The target is a GST N-terminal domain-containing protein from a Halobacteriovoraceae bacterium: MKLYGSLASPYVRRIRIQLEDRKYDFEPINVFSDEGQKELLKYAPTMRVPLLVDRDNVIWDSLLIAQYIAGNPFSLDLQKELVLINEMSDSGIQLYQLRKFNLDSNDKGEFSQNNLRRISSILEYFEQRNLEKWDILSQWLYCTLDWFSFREVYSWKEHSPKLVKFMQDHKDRPYISQTSPG

The starting binder is an antibody Fv, numbered sequentially along each chain: VH: EVQLVESGGGVVQPGGSLRLSCAASGFKLKVNAMHWVRQAPGKGLEWVSVIQLHGINKYYADSVKGRFSISRDDSKNSLYLQMNSLRTEDTALYYCAKQARRESDTPFQRSHDMDVWGQGTTVTVSS VL: QSVLTQPPSASGTPGQRVTISCSGSSSDVESLLINWYQQLPGTAPKLLIYSNDERASGVPDRFSGSKSGTSASLAISGLQSEDEADYYCAASDFSGVTVFGGGTKLTVL

Predicted complex (target, then binder):
């Protein structure tokens, strides 16, 4: 079983945490390089990570990979909540890239403002969610919030004291420190 | 003790402007959604506006859209309602209210209940 | 347009049980959580019931809420003279946009 990814990606980190001590090969890939794109194109048209190759099964994206690893489909309600985390993470990626490429470094454009509104709305949802269980939902949320802090994507801590406590409560878990992006 | 104190009400002519303030004590505005609710003399409660707990998402009743603007200053722990182009039907007692912080085990269920209210500030719009 | 309909008035004698209804569309009542507020004469509103049936802090057991289909109800058992007030139901969409019912004036005879 081989997982293509990057060590800084929150989408890849979710899968690395879910796999725990299971045996797999991690293949680092640069999705922006010609060599990385050619390698990913051997298996899938997306040219993105995470990508899981398990014998004759090729699986993308992280939501389908997570269900494949679990061996069962997720309930509709769980899928809806995981999609909220994806929407927030995607909005964060778009803000980060617009800043990194100097296309909107001050977040002034309507596109950047819509992404900020989406992130805040989803964080407001999770600030009111019971997160006592350390399950796949909690793990995905942890990965995205940790990445937001690492890349300074969104300053969430000031308005989200429950999520600050959530991150503090889980920072010393197995596979959290060893998968940190920085 | 958790308290909300409204101020800035008064008498103004139609077309005028007022800025209402709501000073919070005993809790931090920056981690709470906040509402404005009004009550015309002898009438029921009418919801006016909300600012969500991150301070970015703001929503308004149709009757006030484009004329009223909700804001907050986290450093002063204060909520504001800027009211422009006032009409006689805006005459009311204006309350600020704190949205409760509730936790839920069930997805997508939120009450948005208002657990702390101020005593209100009166706005009168007349010629 | 979202509308929550309440009877304009209700009455009872001390010790009785009184119910106040709040009805609306499936999107306003069935799919959303209903809150109840009490407003004593000359005072600010006070939260009684949140999330259909949860009592707010300090609210006596004789106040209860329920919801079935497109109708929610506030019940007051063991009616007391201090329960004479206006009562409002409310619902909020996911964003926090809120509608109040028209209010019910409860008279204790």
């Amino acid at each position: 079983m081989k997982l293509y990814g990057s060590l800084a990606s929150p989408y890849v980190r979710r899968i690395r945490i879910q796999l725990e001590d299971r045996k797999y090969d991690f293949e680092p890939i640069n999705v922006f390089s010609d060599e990385g794109q050619k390698e990913l194109l051997k298996y899938a048209p997306t040219m993105r990570v995470p990508l899981l190759v398990d014998r004759d099964n090729v699986i993308w994206d992280s939501l389908l990979i997570a269900q494949y690893i679990a061996g069962n489909p997720f309930s509709l309600d769980l899928q809806k909540e995981l999609v909220l985390i994806n929407e927030m993470s995607d909005s964060g990626i778009q803000l980060y890239q617009l800043r990194k490429f100097n296309l909107d470094s001050n977040d002034k454009g309507e596109f950047s403002q819509n992404n900020l509104r989406r992130i805040s709305s989803i964080l407001e949802y999770f600030e009111q969610r019971n997160l006592e269980k350390w399950d796949i939902l909690s793990q995905w949320l942890y990965c995205t919030l940790d990445w937001f802090s690492f890349r300074e994507v969104y300053s969430w801590k000031e308005h989200s004291p429950k999520l600050v406590k959530f991150m503090q409560d889980h920072k010393d878990r197995p596979y959290i420190s060893q998968t940190s992006p920085g | 003790e958790v308290q909300l104190v409204e101020s800035g009400g008064g008498v103004v002519q139609p077309g005028g402007s007022l800025r209402l303030s709501c000073a919070a004590s005993g809790f931090k505005l920056k981690v709470n959604a906040m509402h404005w609710v009004r009550q015309a003399p002898g009438k029921g409660l009418e919801w006016v506006s909300v600012i969500q707990l991150h301070g970015i998402n703001k929503y308004y009743a149709d009757s006030v859209k484009g004329r009223f603007s909700i804001s907050r200053d986290d450093s002063k722990n204060s909520l504001y309602l800027q009211m422009n182009s006032l009409r006689t039907e805006d005459t009311a007692l204006y309350y600020c209210a704190k949205q409760a912080r509730r936790e839920s085990d069930t997805p997508f269920q939120r009450s948005h209940d208002m657990d702390v209210w101020g005593q209100g500030t009166t706005v009168t719009v007349s010629s | 347009q979202s509308v929550l309909t309440q009877p304009p008035s209700a009455s009872g004698t001390p010790g009785q049980r009184v119910t106040i209804s709040c009805s609306g569309s499936s999107s306003d009542v069935e799919s959303l959580l209903i809150n109840w507020y009490q407003q004593l004469p000359g005072t600010a509103p006070k939260l009684l019931i949140y999330s259909n049936d949860e009592r707010a802090s300090g609210v006596p057991d004789r106040f209860s809420g329920s919801k079935s289909g497109t109708s929610a109800s506030l019940a007051i058992s063991g009616l007391q003279s201090e329960d004479e007030a206006d009562y409002y139901c409310a619902a909020s969409d996911f964003s926090g946009v809120t509608v109040f019912g028209g209010g019910t004036k409860l008279t204790v005879l």

The site is largely helical, taking in the target's Asp77 to Leu84, Leu116 to Asn130, and Tyr154 to Lys162. The antibody meets it mainly through its heavy-chain CDR loops. All structures and binding effects here are computed rather than measured, and may be mistaken. Each trial is compared with the reference, the best design so far.

The first trial is p.Leu53Asn in heavy-chain CDR2, where the leucine rests against the target's Glu124. The mutation is predicted to be deleterious. Asparagine keeps that contact and adds hydrogen bonds with the target's His159, but heavy-chain Ile56 and light-chain Phe94 each lose some packing, which may outweigh the gain.

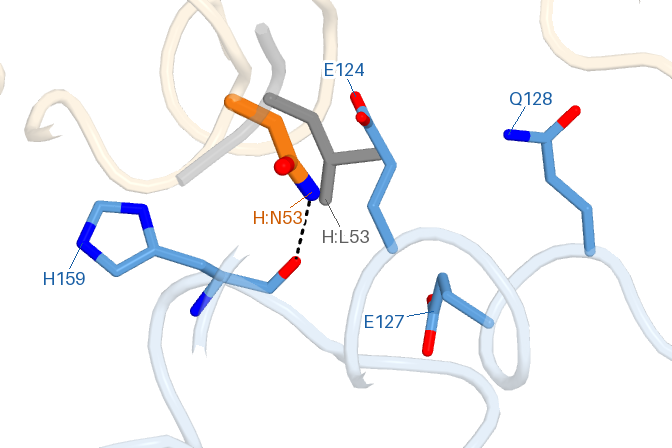
Heavy-chain p.Leu53Asn, with the old side chain gray, the new one orange, and target Glu124, Glu127, Gln128 and His159 blue. Only one of the repeated predictions is pictured each time, with dashes for its possible hydrogen bonds; the text counts only contacts that most of the models share.

In heavy-chain CDR3, p.Thr106Lys replaces a threonine with no steady target contact. The variant is a better predicted binder and becomes the reference. Lysine finds no steady partner either. Heavy-chain Glu103 gains packing on the target's Asn130 while CDR2 contacts with Ser120 and Ser160 loosen, so the contacts offer no clear explanation.

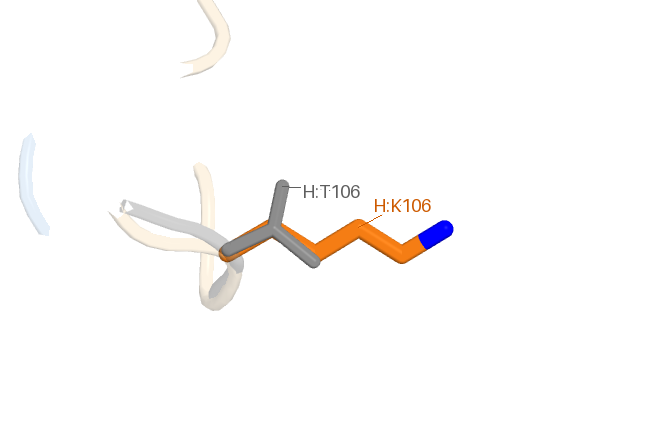
Heavy-chain p.Thr106Lys, with no target residue close enough to draw.

Next door, heavy-chain p.Pro107Leu changes a proline that lies against the target's Asp77 and Glu81. This is predicted to be neutral, and the reference stands. Leucine keeps Asp77 and trades Glu81 for Arg129, so one nonpolar side chain can apparently substitute for another here.

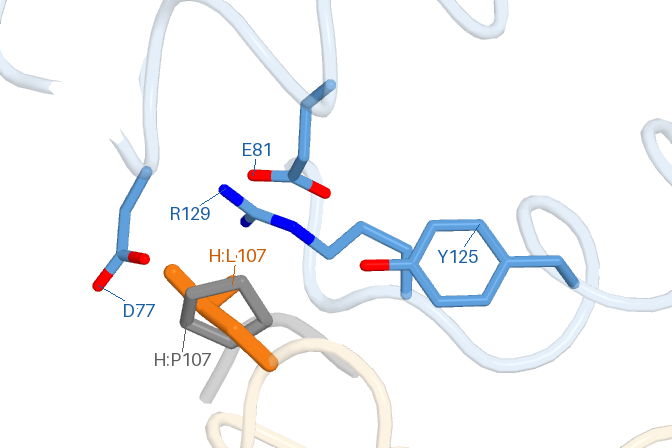
Heavy-chain p.Pro107Leu beside target Asp77, Glu81, Tyr125 and Arg129.

The heavy-chain pair p.Ile56Val/p.Phe108Met alters two loops. Ile56 touches the target's Arg117 and Tyr154, while Phe108 nestles among Lys80, Glu81, Leu84 and Tyr125, its backbone hydrogen-bonded to that tyrosine. The variant is predicted to bind far more weakly. Valine swaps Tyr154 for Ser120, and methionine retains only the packing on Tyr125. Losing the ring's broad contact is a plausible cause, but the two mutations cannot be separated.

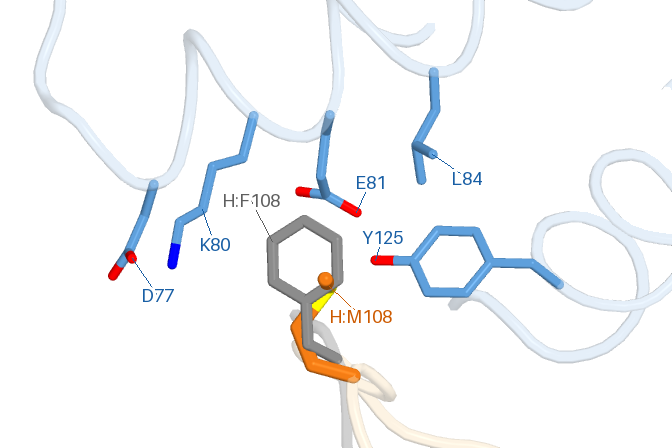
Heavy-chain p.Phe108Met with target Asp77, Lys80, Glu81, Leu84 and Tyr125.

With heavy-chain p.Pro107Arg, a positive charge replaces the proline beside the target's acidic Asp77 and Glu81. The result is a poorer predicted binder. Arginine makes no steady contact, and heavy-chain Asp105 and Phe108 lose their hydrogen bonds to the target. Since leucine is tolerated, the trouble is probably the long, charged side chain unsettling the loop, more than the missing proline.

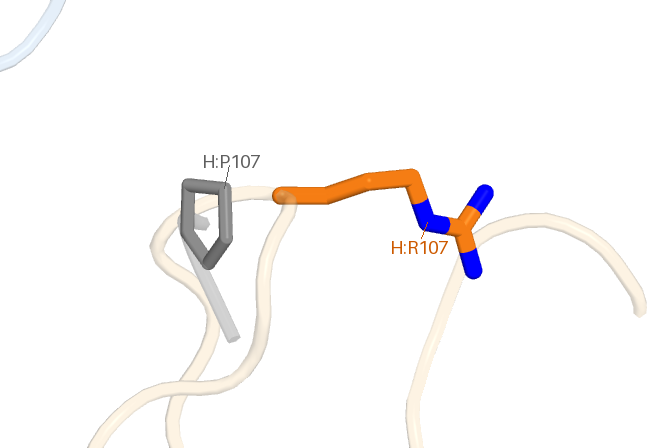
Heavy-chain p.Pro107Arg, with the old binder laid onto the new pose and no target residue near enough to show.

Heavy-chain p.Phe108Tyr adds a hydroxyl to the ring that sits among the target's Lys80, Glu81, Leu84 and Tyr125. It is predicted to be deleterious. Like methionine, tyrosine keeps only the packing on Tyr125. The spot seems to fit phenylalanine closely, with little room for an extra polar group.

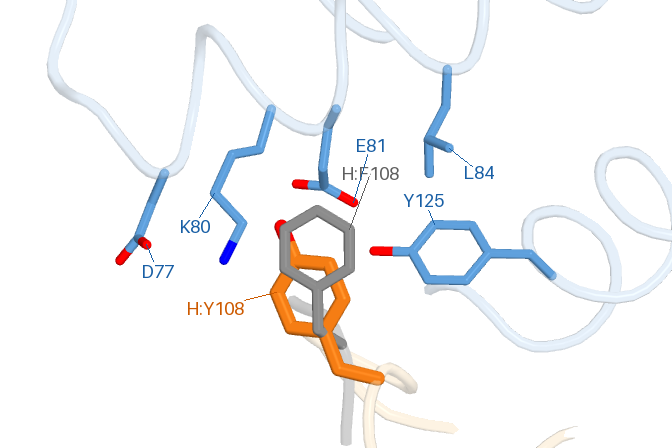
Heavy-chain p.Phe108Tyr with target Asp77, Lys80, Glu81, Leu84 and Tyr125.

In heavy-chain CDR1, p.Val31Ser replaces a valine that leans on the target's His159 and Pro161. This design is predicted to bind more weakly. Serine reaches only Pro161, suggesting that valine's branched, nonpolar shape is useful for covering both rings.

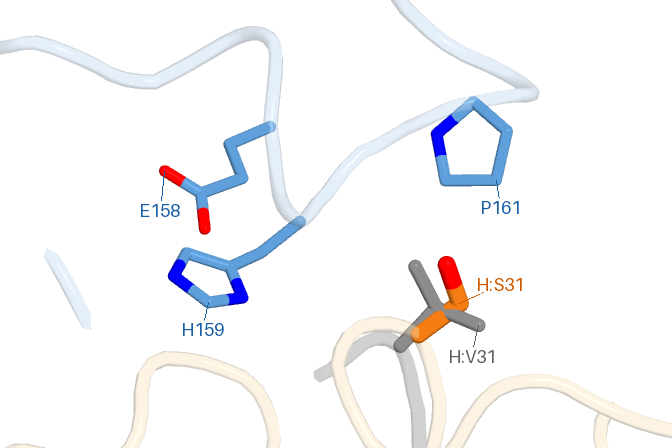
Heavy-chain p.Val31Ser near target Glu158, His159 and Pro161.

Both residues changed by heavy-chain p.Gln52Lys/p.Leu53Thr press on the target's Glu124; in the current reference, Leu53 also bonds to it through the backbone and touches Glu127. The pair is predicted to be beneficial and is carried forward. Lysine forms a salt bridge with Glu124, while threonine stays on that glutamate and adds a backbone hydrogen bond to His159. Charge pairing is an attractive explanation, particularly as Asn53 also bonded to His159 without benefit, but neither mutation is tested alone.

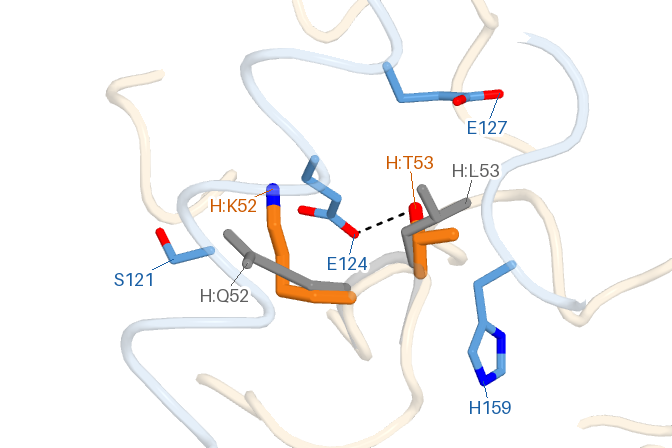
Heavy-chain p.Gln52Lys/p.Leu53Thr with target Ser121, Glu124, Glu127 and His159.

Heavy-chain p.Ile56Ser/p.Pro107Asn puts polar residues in place of the isoleucine, now against the target's Leu116, Arg117 and Tyr154, and the proline on Asp77 and Glu81. The variant is a far poorer predicted binder. The modelled complex is too uncertain for its contacts to be read. Removing nonpolar packing from both loops may be responsible, though either mutation could dominate.

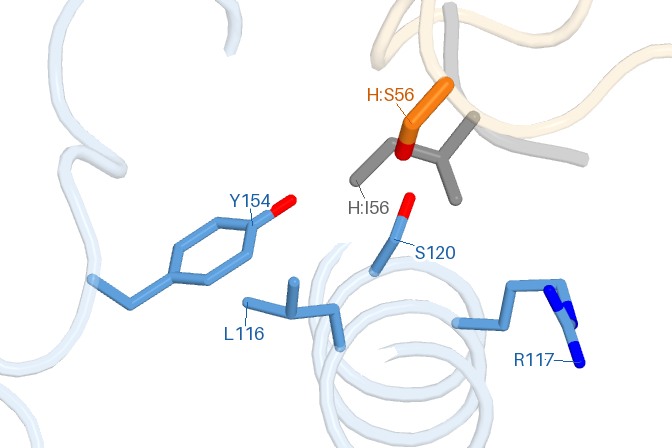
Heavy-chain p.Ile56Ser with target Leu116, Arg117, Ser120 and Tyr154.

Back in heavy-chain CDR3, p.Asp105Tyr replaces an aspartate that rests on the target's Asn130. The change is predicted to be neutral and is not kept. Tyrosine has no lasting contact, but heavy-chain Glu103 gains a hydrogen bond to Asn130, perhaps making up the difference.

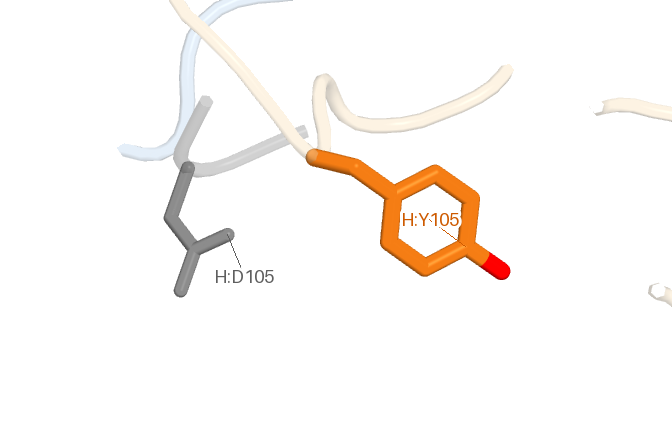
Heavy-chain p.Asp105Tyr, with the old binder overlaid on the new pose and no target residue within drawing range.

Heavy-chain p.Asp105Gln tries an uncharged amide at the same contact with the target's Asn130. Predicted binding is about the same, so the aspartate stays. Glutamine only grazes Asn130, and heavy-chain Glu103 again supplies a hydrogen bond. The negative charge at position 105 appears dispensable.

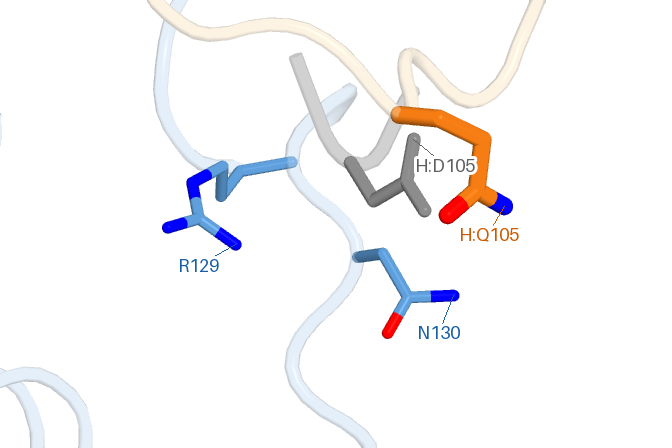
Heavy-chain p.Asp105Gln near target Arg129 and Asn130.

Further along the loop, heavy-chain p.Arg110Met replaces an arginine that packs against the target's Tyr125 and Gln128 and hydrogen-bonds to the Tyr125 backbone. The variant is predicted to bind more tightly and becomes the reference. Methionine keeps just the packing on Tyr125, and the backbone of heavy-chain Asp105 gains a hydrogen bond to the target's Arg129. A flexible, nonpolar side chain may cover the tyrosine without the cost of partly burying a charge.

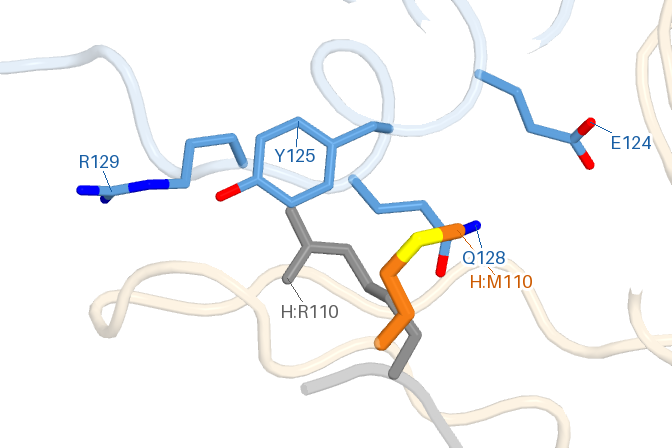
Heavy-chain p.Arg110Met with target Glu124, Tyr125, Gln128 and Arg129.

Heavy-chain p.Asp105Pro removes the aspartate, which now hydrogen-bonds to the target's Arg129 and Asn130. It is predicted to be neutral, leaving the reference in place. Proline makes no steady contact, and heavy-chain Ser104 loses its backbone bond to Asn130. New hydrogen bonds from heavy-chain Glu103 to Asn130 and from Ser104 to Gln128 may compensate.

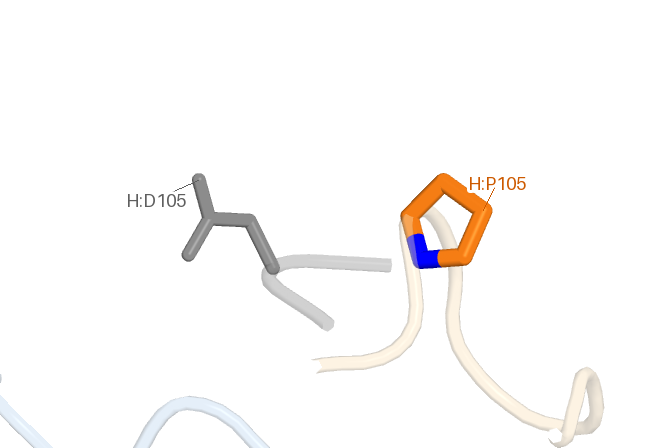
Heavy-chain p.Asp105Pro, with the old binder superposed on the new pose and no target residue close enough to show.

Heavy-chain p.Lys106Glu reverses the charge of a lysine that only brushes the target's Arg129. Predicted binding is essentially unchanged, and lysine is retained. Glutamate is just as marginal a contact, so the earlier gain from replacing threonine is unlikely to come from positive charge.

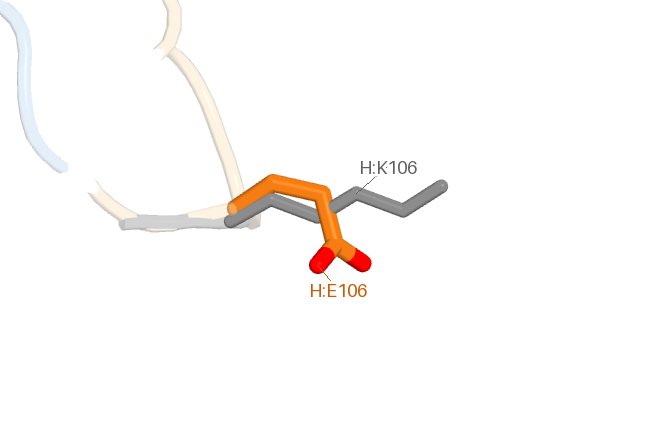
Heavy-chain p.Lys106Glu, with no target residue near enough to draw.

The best design carries heavy-chain p.Gln52Lys/p.Leu53Thr/p.Thr106Lys/p.Arg110Met. It has a confidently modelled interface and is a far better predicted binder than the starting antibody: VH: EVQLVESGGGVVQPGGSLRLSCAASGFKLKVNAMHWVRQAPGKGLEWVSVIKTHGINKYYADSVKGRFSISRDDSKNSLYLQMNSLRTEDTALYYCAKQARRESDKPFQMSHDMDVWGQGTTVTVSS VL: QSVLTQPPSASGTPGQRVTISCSGSSSDVESLLINWYQQLPGTAPKLLIYSNDERASGVPDRFSGSKSGTSASLAISGLQSEDEADYYCAASDFSGVTVFGGGTKLTVL

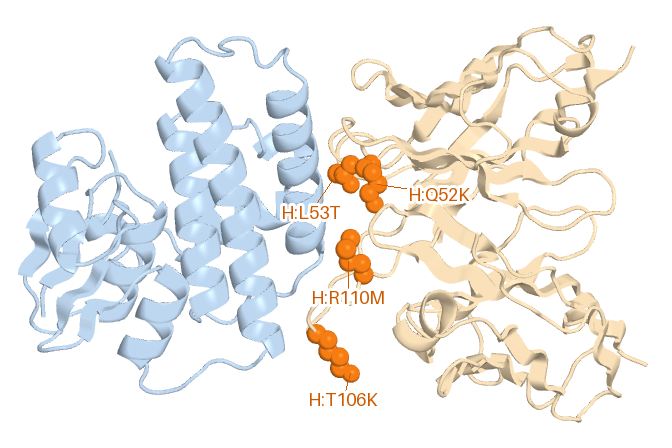
The whole final complex, with the target pale blue, the binder pale orange, and side chains that differ from the start as orange spheres.

For this target, the predictions favor nonpolar packing framed by well-placed polar contacts. Heavy-chain Phe108 fits among the target's Lys80, Glu81, Leu84 and Tyr125, with heavy-chain Met110 and light-chain Phe94 also covering that tyrosine. Heavy-chain Val31 suits the target's His159 and Pro161, and the Lys52/Thr53 pair suits its Glu124. Heavy-chain His54, Asn57, Arg101, Glu103 and Ser104 supply further hydrogen bonds and salt bridges, though none is varied here.

Heavy-chain position 105 is permissive, 106 accepts lysine or glutamate, and 107 takes proline or leucine. The predictions disfavor heavy-chain Ser31, Asn53, Arg107 and Tyr108. They also argue for keeping heavy-chain Ile56 against the target's Arg117 and Tyr154, with the caveat that its smaller replacements are seen only alongside a second mutation.